# Side-chain substitutions in a minibinder against a DUF4393 protein

The target was a DUF4393 domain-containing protein, possibly a single domain of it, and the binder was an 84-residue minibinder.

Target sequence: MDLNLTLNLPEPVNKVLNPVASAAGETLANIWNGCFTYVNTWSKKQVIKHEHSLLEYKRSIEEKFASIPENHRVEPRLSIVGPAIEASKYYIEEETIREMFSKLITTDMDDRKRNLVHHSFVEILKQMNPTDAKILAEFDNPTTLLRCLITRKSSPNLSLSITDIYLSETFKEYDQSHCISIANLDRLGLISIPTRNLSGVIIDSKEPDAIARFKATKFYSLMVSDCNNPLTDYSDYEIITYKGYLTELAFSFKKICL

Starting binder: SIRPFTEDDKESLEELKALLEEIEDEDDPEVVRIRNELRHFITDLEDKIEEGGRIVNERPGEDDDSVLRRVVQMIRDFIRRFRR

Structure prediction before any mutation:
Amino acid sequence: MDLNLTLNLPEPVNKVLNPVASAAGETLANIWNGCFTYVNTWSKKQVIKHEHSLLEYKRSIEEKFASIPENHRVEPRLSIVGPAIEASKYYIEEETIREMFSKLITTDMDDRKRNLVHHSFVEILKQMNPTDAKILAEFDNPTTLLRCLITRKSSPNLSLSITDIYLSETFKEYDQSHCISIANLDRLGLISIPTRNLSGVIIDSKEPDAIARFKATKFYSLMVSDCNNPLTDYSDYEIITYKGYLTELAFSFKKICL
Amino acid sequence: SIRPFTEDDKESLEELKALLEEIEDEDDPEVVRIRNELRHFITDLEDKIEEGGRIVNERPGEDDDSVLRRVVQMIRDFIRRFRR
């Protein structure tokens, strides 16, 4: 394997494109080579394990750069592309996040779109997992979220609360990881849940389609069964719906990285 | 706690709309963030007051009839601090 010797802009693209593309490509190659020097220390086992994914990543960047019209190609900003390539080293095997890094890096080299690239996007990518990205990709403005309050016999005055339940045609079942993804997207400033931020007041929208989706889950069936079973600690439940919104940052982030 | 909307809630809605107008033209990033969240809250509140929705108060021990007044006061306090 000879990754360091082959890391430049795609040879066919570089040779067909004008000299501006060559200059920008040299800067990109220098940043890439600096960040991926550690590949030279890989064992044979590591090469076998990671080589394909690294080559796919390199090819993805080369193809996206090649798709930029030559008169719009600009040198990458080191303050964005340097940190992006450096951070991406730890996501080589994570295709979803790796592809988002490819888009971010190459968009910074496109003068038609680079002004939409915010310095925060690298930090956002570093703090996302594939589930976060998939939910954000399909997130409508607004999207209906659910909260489930469960009354327990042992603590009848203190409801157990399951918050930020996200369901869609893609995500048809309850999963705590989706709830965590919603919380993370909110923390990252990509979505806004106004009722959470305004003194804990929730406006229950009672959205019938969202409630129907929740009632179709295995989680709901088990919860109802437990509430009807006199031997369990559960006695009752409430379903509350509310709205989450995409932020201005999210519109740019989705356009650039998704 | 969970309750239907009251006439006092309609009054609070109008107060929130007036507070939104007070900050509509502000450019400060913190104010813009609060304004955007307030606008979405008011839109949801207005829709559900007319449709007969419910309001949920997650703060135990608070008077349920005054929950929206708490939001009104929070926004007023924010505006006062911003204008200091």

The target site ran from a short helix at Pro194, through a loop containing Leu198 and Val201, into a strand at Ile202 to Asp204, with Arg147, Glu238, Ile240 and Tyr245 nearby. The binder's second strand paired with that strand, while its second and third helices covered adjacent side chains.

All structures and effects described here came from computational prediction and may differ from real binding. Each variant was built on and compared with the current lead, initially the starting binder.

## Variant 1: Gly53→Val

Gly53→Val was predicted to be neutral and was not kept. This binder loop glycine had grazed target Asp204, and valine only brushed Ile203 and Asp204, so its added nonpolar surface apparently found little to cover.

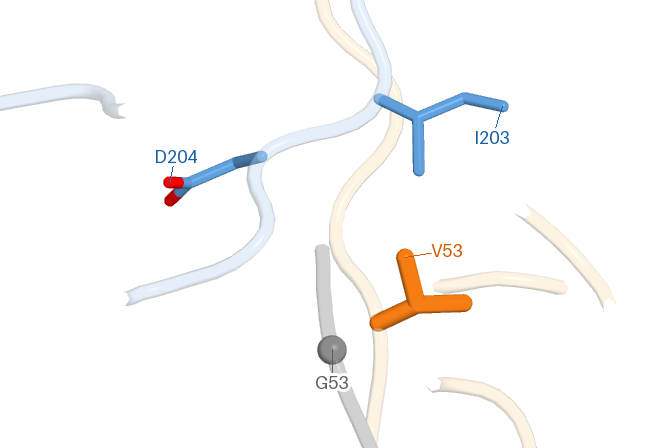
Gly53→Val beside target Ile203 and Asp204, with the old residue in gray, the new one in orange and target residues in blue. Each close-up shows one of several predicted models, with close polar atoms joined by dashes; the text follows the consensus of the predictions, so the two can differ.

## Variant 2: Gly53→Ala

With Gly53→Ala, predicted affinity decreased. Alanine made the same marginal contacts as valine, while binder Phe41 lost its packing against target Val201 and Ile203. Since the larger valine was tolerated, simple crowding did not explain the result.

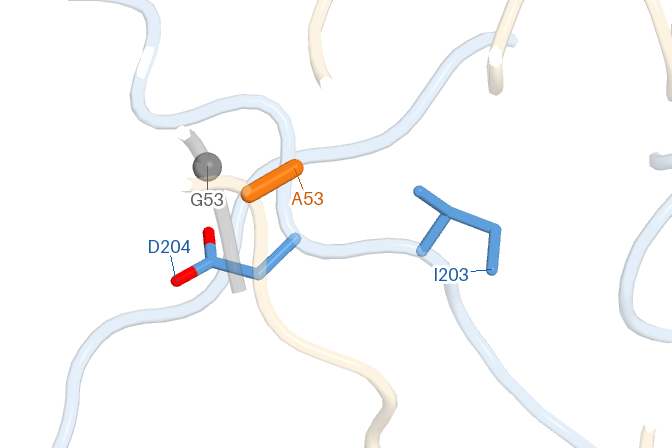
Gly53→Ala with target Ile203 and Asp204.

## Variant 3: Leu45→Trp/Arg54→Lys

Leu45→Trp/Arg54→Lys was predicted to be strongly deleterious, and no reliable binding pose emerged. Leu45, in the binder's second helix, had rested on target Ile203, while Arg54, in its second strand, had formed salt bridges with target Asp204 and Glu238. Tryptophan may have been too bulky, or lysine less able to span both carboxylates; the effects could not be separated.

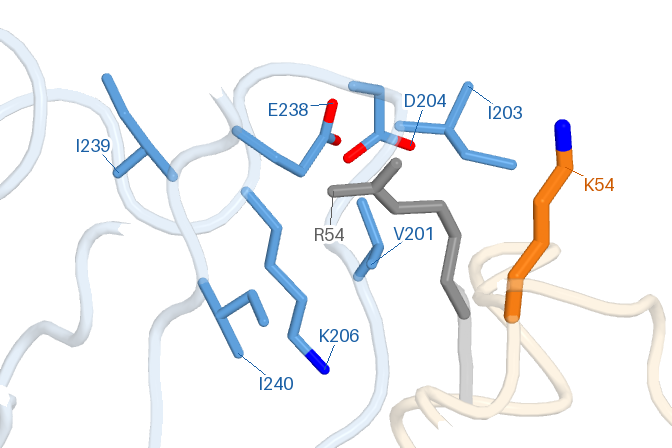
Arg54→Lys with target residues including Asp204, Lys206 and Glu238.

## Variant 4: His40→Tyr/Asn57→Gln

His40→Tyr/Asn57→Gln scored far below the current lead. In the binder, helical His40 had lain against target Tyr245, and strand residue Asn57 had skimmed target Gly200. Both replacements were larger, but the model could not place this variant with confidence, leaving the cause unresolved.

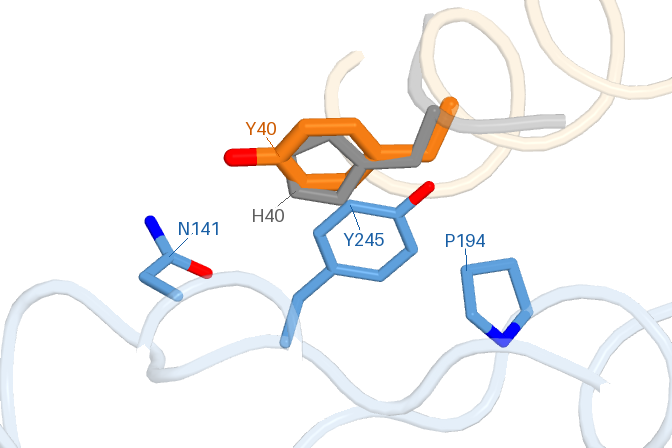
His40→Tyr with target Asn141, Pro194 and Tyr245.

## Variant 5: Glu37→Asp/Arg54→Ala

Glu37→Asp/Arg54→Ala was predicted to bind worse. In the binder's second helix, Asp37 retained the hydrogen bond to target Asn197 and added one to Ser192. Ala54 preserved backbone pairing with target Asp204 but lost the salt bridges to Asp204 and Glu238. Losing these charge pairs was a plausible cause, although it was not tested alone.

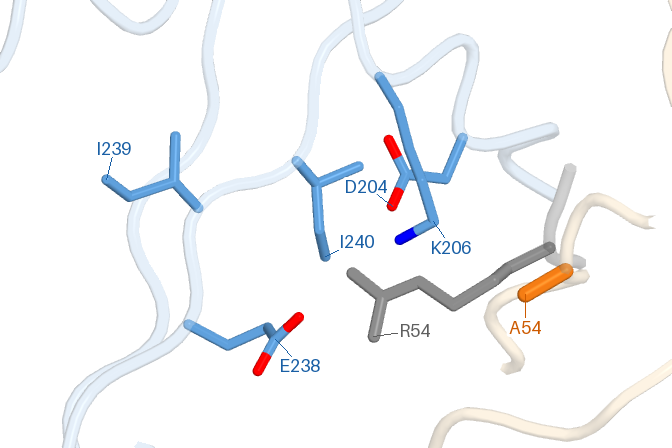
Arg54→Ala with target residues including Asp204, Lys206 and Glu238.

## Variant 6: Lys48→Ala

Lys48→Ala increased predicted affinity and became the current lead. The lysine, in the binder's second helix, had contacted target Ile203, hydrogen-bonded to the Ser205 backbone and formed a salt bridge with Glu207. Alanine scarcely reached Ile203 and Asp204.

Elsewhere, binder Asp44 gained packing against target Lys243 and Tyr245, while binder Glu37 left Asn197 and Phe41 left Val201. Removing a long, flexible side chain may have let the helix settle differently. Exposed salt bridges often contribute little, because water competes for both charges.

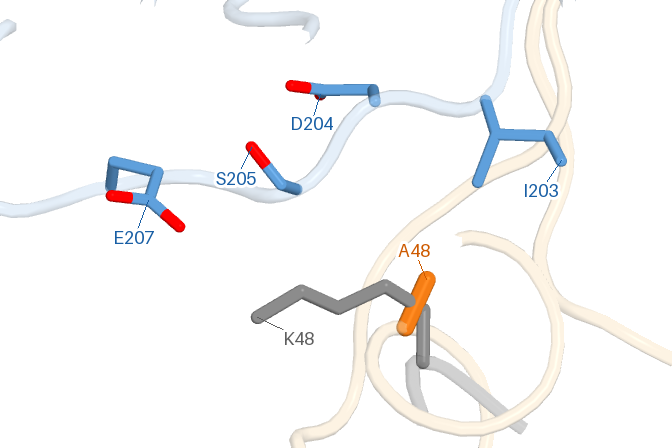
Lys48→Ala with target Ile203, Asp204, Ser205 and Glu207.

## Variant 7: Arg59→Asn

Arg59→Asn left predicted affinity essentially unchanged, so the Ala48 design remained the current lead. This binder loop arginine had no consistent target contact, and asparagine only grazed target Gly200, suggesting that little depended on the charge.

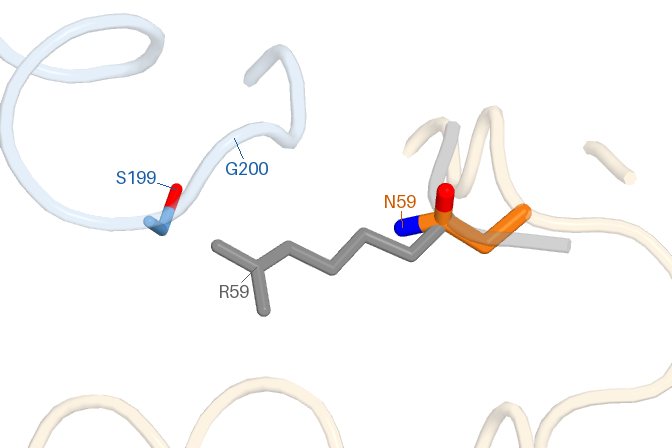
Arg59→Asn with target Ser199 and Gly200.

## Variant 8: Arg70→Gln

Arg70→Gln scored level with the current lead. In that design, Arg70 of the binder's third helix only lightly touched target Ser199 and Val201. Glutamine made no persistent contact, so the arginine's interactions appeared dispensable.

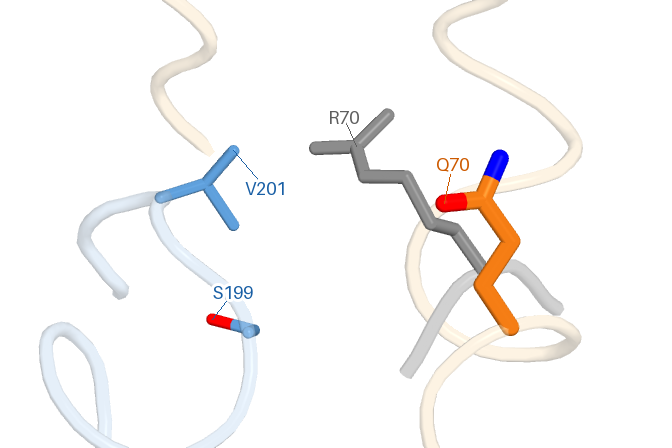
Arg70→Gln with target Ser199 and Val201.

## Variant 9: Phe41→Lys/Val56→Ile

Predicted affinity fell sharply with Phe41→Lys/Val56→Ile. From the binder's second helix, Phe41 had covered target Pro194, Thr195, Leu198 and Ile203, whereas lysine reached only Leu198. In the binder strand, Ile56 kept valine's backbone pairing with target Ile202 and packing on Ile202 and Ile240, and added contact with Asp204. Replacing an aromatic ring with a charged chain on a largely nonpolar patch was the likelier cause, though not an isolated one.

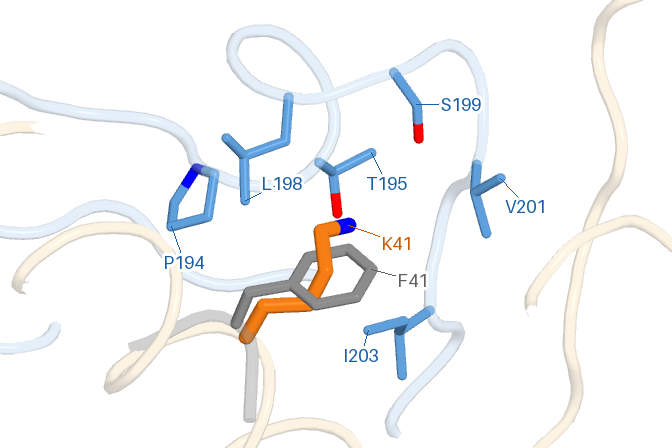
Phe41→Lys with target residues including Pro194, Thr195, Leu198 and Ile203.

## Variant 10: Glu7→Asp/His40→Lys

Glu7→Asp/His40→Lys was predicted to be neutral and was not carried forward. Position 7, in the binder's first helix, had no steady target contact with either residue. Lys40 lay against target Pro194 and Tyr245 as histidine had, suggesting that its methylene chain could substitute for the ring.

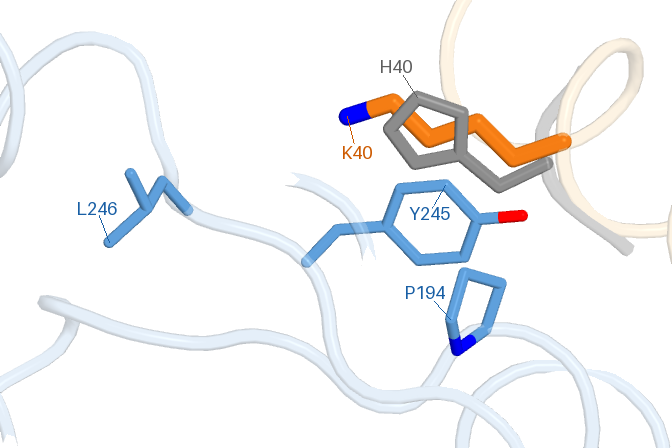
His40→Lys with target Pro194, Tyr245 and Leu246.

## Variant 11: Val67→Phe/Val71→Asn

Val67→Phe/Val71→Asn was predicted to be deleterious. Both positions lay in the binder's third helix and kept their target partners, Val201 for position 67 and Ser199 for position 71. The contacts therefore gave no explanation, although phenylalanine's bulk or asparagine's polarity might have disturbed the helix's packing.

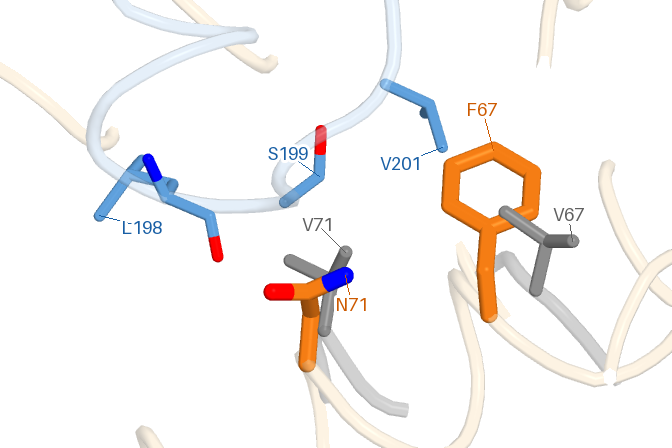
Val67→Phe/Val71→Asn with target Leu198, Ser199 and Val201.

## Variant 12: Arg70→Ser

Arg70→Ser made no appreciable difference to predicted binding, and the current lead stayed. Serine gave up the binder arginine's faint contacts with target Ser199 and Val201. Together with the glutamine result, this suggested that position 70 needed neither length nor charge.

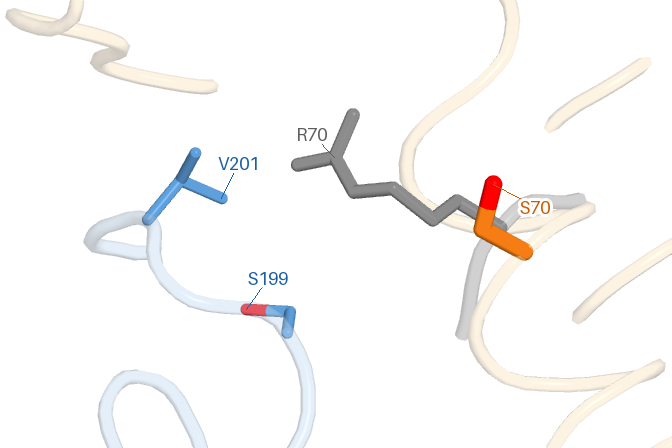
Arg70→Ser with target Ser199 and Val201.

## Variant 13: Asp44→Pro/Arg59→Lys

Asp44→Pro/Arg59→Lys scored below the current lead. Binder Asp44 had packed against target Lys243 and Tyr245 and hydrogen-bonded to the tyrosine; proline only skimmed Thr195, Ile203 and Tyr245. Position 59 still had no steady contact. Proline was the more probable cause, since it removed that hydrogen bond and tends to distort helices.

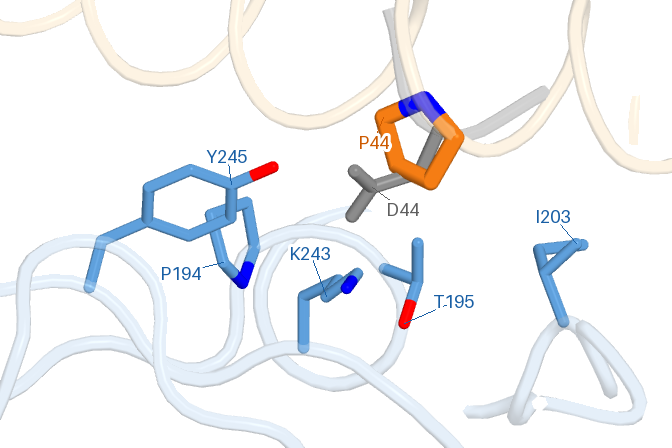
Asp44→Pro with target residues including Thr195, Lys243 and Tyr245.

## Variant 14: Ser1→Gly/Pro4→Asp

Ser1→Gly/Pro4→Asp was predicted to be beneficial and became the current lead, retaining Ala48. Neither position, in the binder's first strand and following loop, consistently touched the target before or after. Binder Ile55 replaced Leu45 in packing against target Ile203. An indirect adjustment of the fold was possible, but the contacts did not explain the gain or assign it to either substitution.

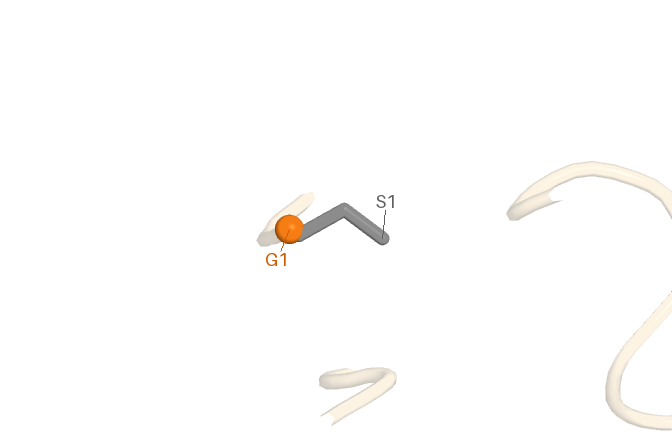
Ser1→Gly, with no target residue near enough to be drawn.

## Variant 15: Gly52→Lys

Gly52→Lys lowered predicted affinity. This binder loop position barely reached target Lys206 with either residue, and binder Met74 lost contact with target Ser199. Repulsion between the lysines or loss of glycine's backbone freedom might have contributed, but neither was established.

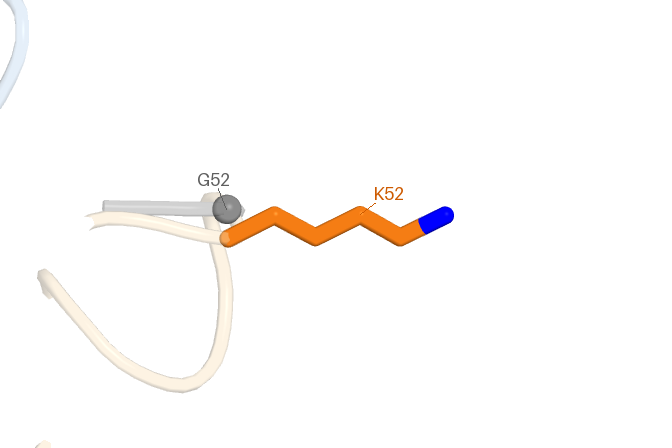
Gly52→Lys, with no target residue close enough to appear.

## Variant 16: Phe41→Gln/Val71→Ile

Phe41→Gln/Val71→Ile was predicted to bind far worse. Like lysine earlier, Gln41 kept target Leu198 but lost Pro194, Thr195 and Ile203. Ile71 lost valine's light contacts with the target loop, and binder Ile55 left target Val201 and Ile203. A new salt bridge between binder Asp47 and target Lys243 did not compensate. Both Phe41 variants pointed to a need for nonpolar coverage, although each carried another substitution.

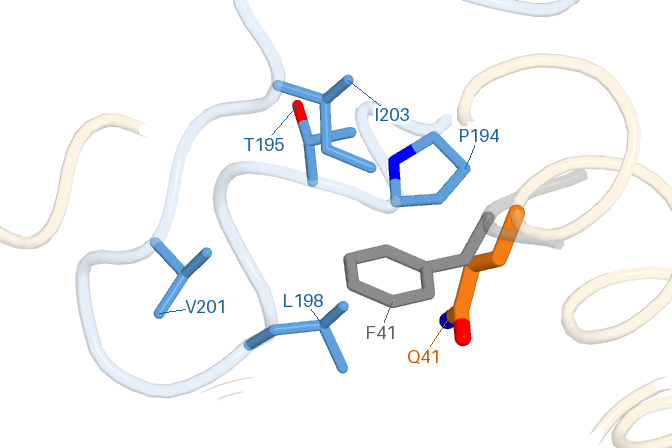
Phe41→Gln with target Pro194, Thr195, Leu198, Val201 and Ile203.

## Variant 17: Asp44→Asn/Val56→Leu

Asp44→Asn/Val56→Leu scored below the current lead. Binder Asn44 kept the hydrogen bond to target Tyr245 but no longer packed against it, and lacked a negative charge beside target Lys243. Leu56 retained valine's contacts with target Ile202 and Ile240, though leucine generally suits strands less well. Either change could have been responsible.

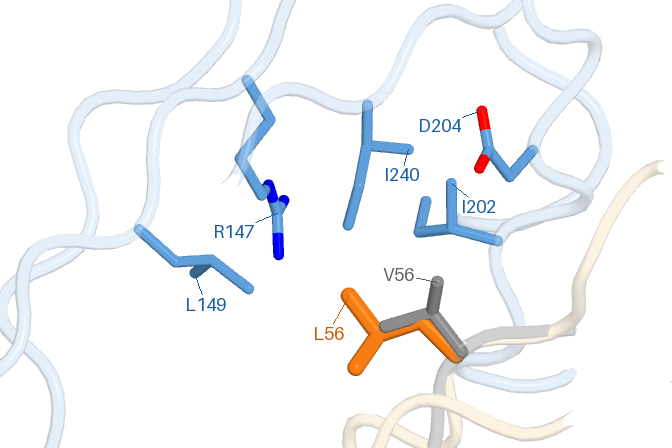
Val56→Leu with target residues including Ile202, Asp204 and Ile240.

## The final design and what the target favored

The best design was Ser1→Gly/Pro4→Asp/Lys48→Ala. It was predicted to bind far better than the starting binder, with a confidently modelled interface.

Final binder: GIRDFTEDDKESLEELKALLEEIEDEDDPEVVRIRNELRHFITDLEDAIEEGGRIVNERPGEDDDSVLRRVVQMIRDFIRRFRR

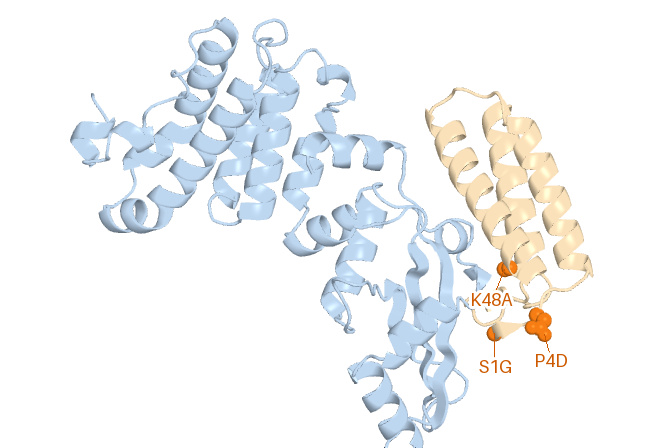
The final complex, with the target in pale blue, the binder in pale orange and side chains differing from the start as orange spheres.

The predictions favored a binder strand paired with target Ile202 and Asp204, carrying Arg54 toward Asp204 and Glu238, Ile55 over Val201 and Ile203, and Val56 against Ile202 and Ile240. Just beyond it, binder Glu58 formed a salt bridge with target Arg147.

On the helices, they favored aromatic Phe41 over the target's Pro194, Leu198 and Ile203 patch, acidic Asp44 beside Lys243 and Tyr245, and a small alanine at position 48. Nonpolar Val67 and Met74 covered the target loop. Binder position 40 accepted histidine or lysine, and positions 59 and 70 tolerated uncharged polar residues.

The predictions argued against alanine at binder position 53 and lysine at 52. With less certainty, because these substitutions came in pairs, they also disfavored polar or charged residues at 41, proline at 44, replacement of Arg54, and larger side chains at 45, 56 and 67.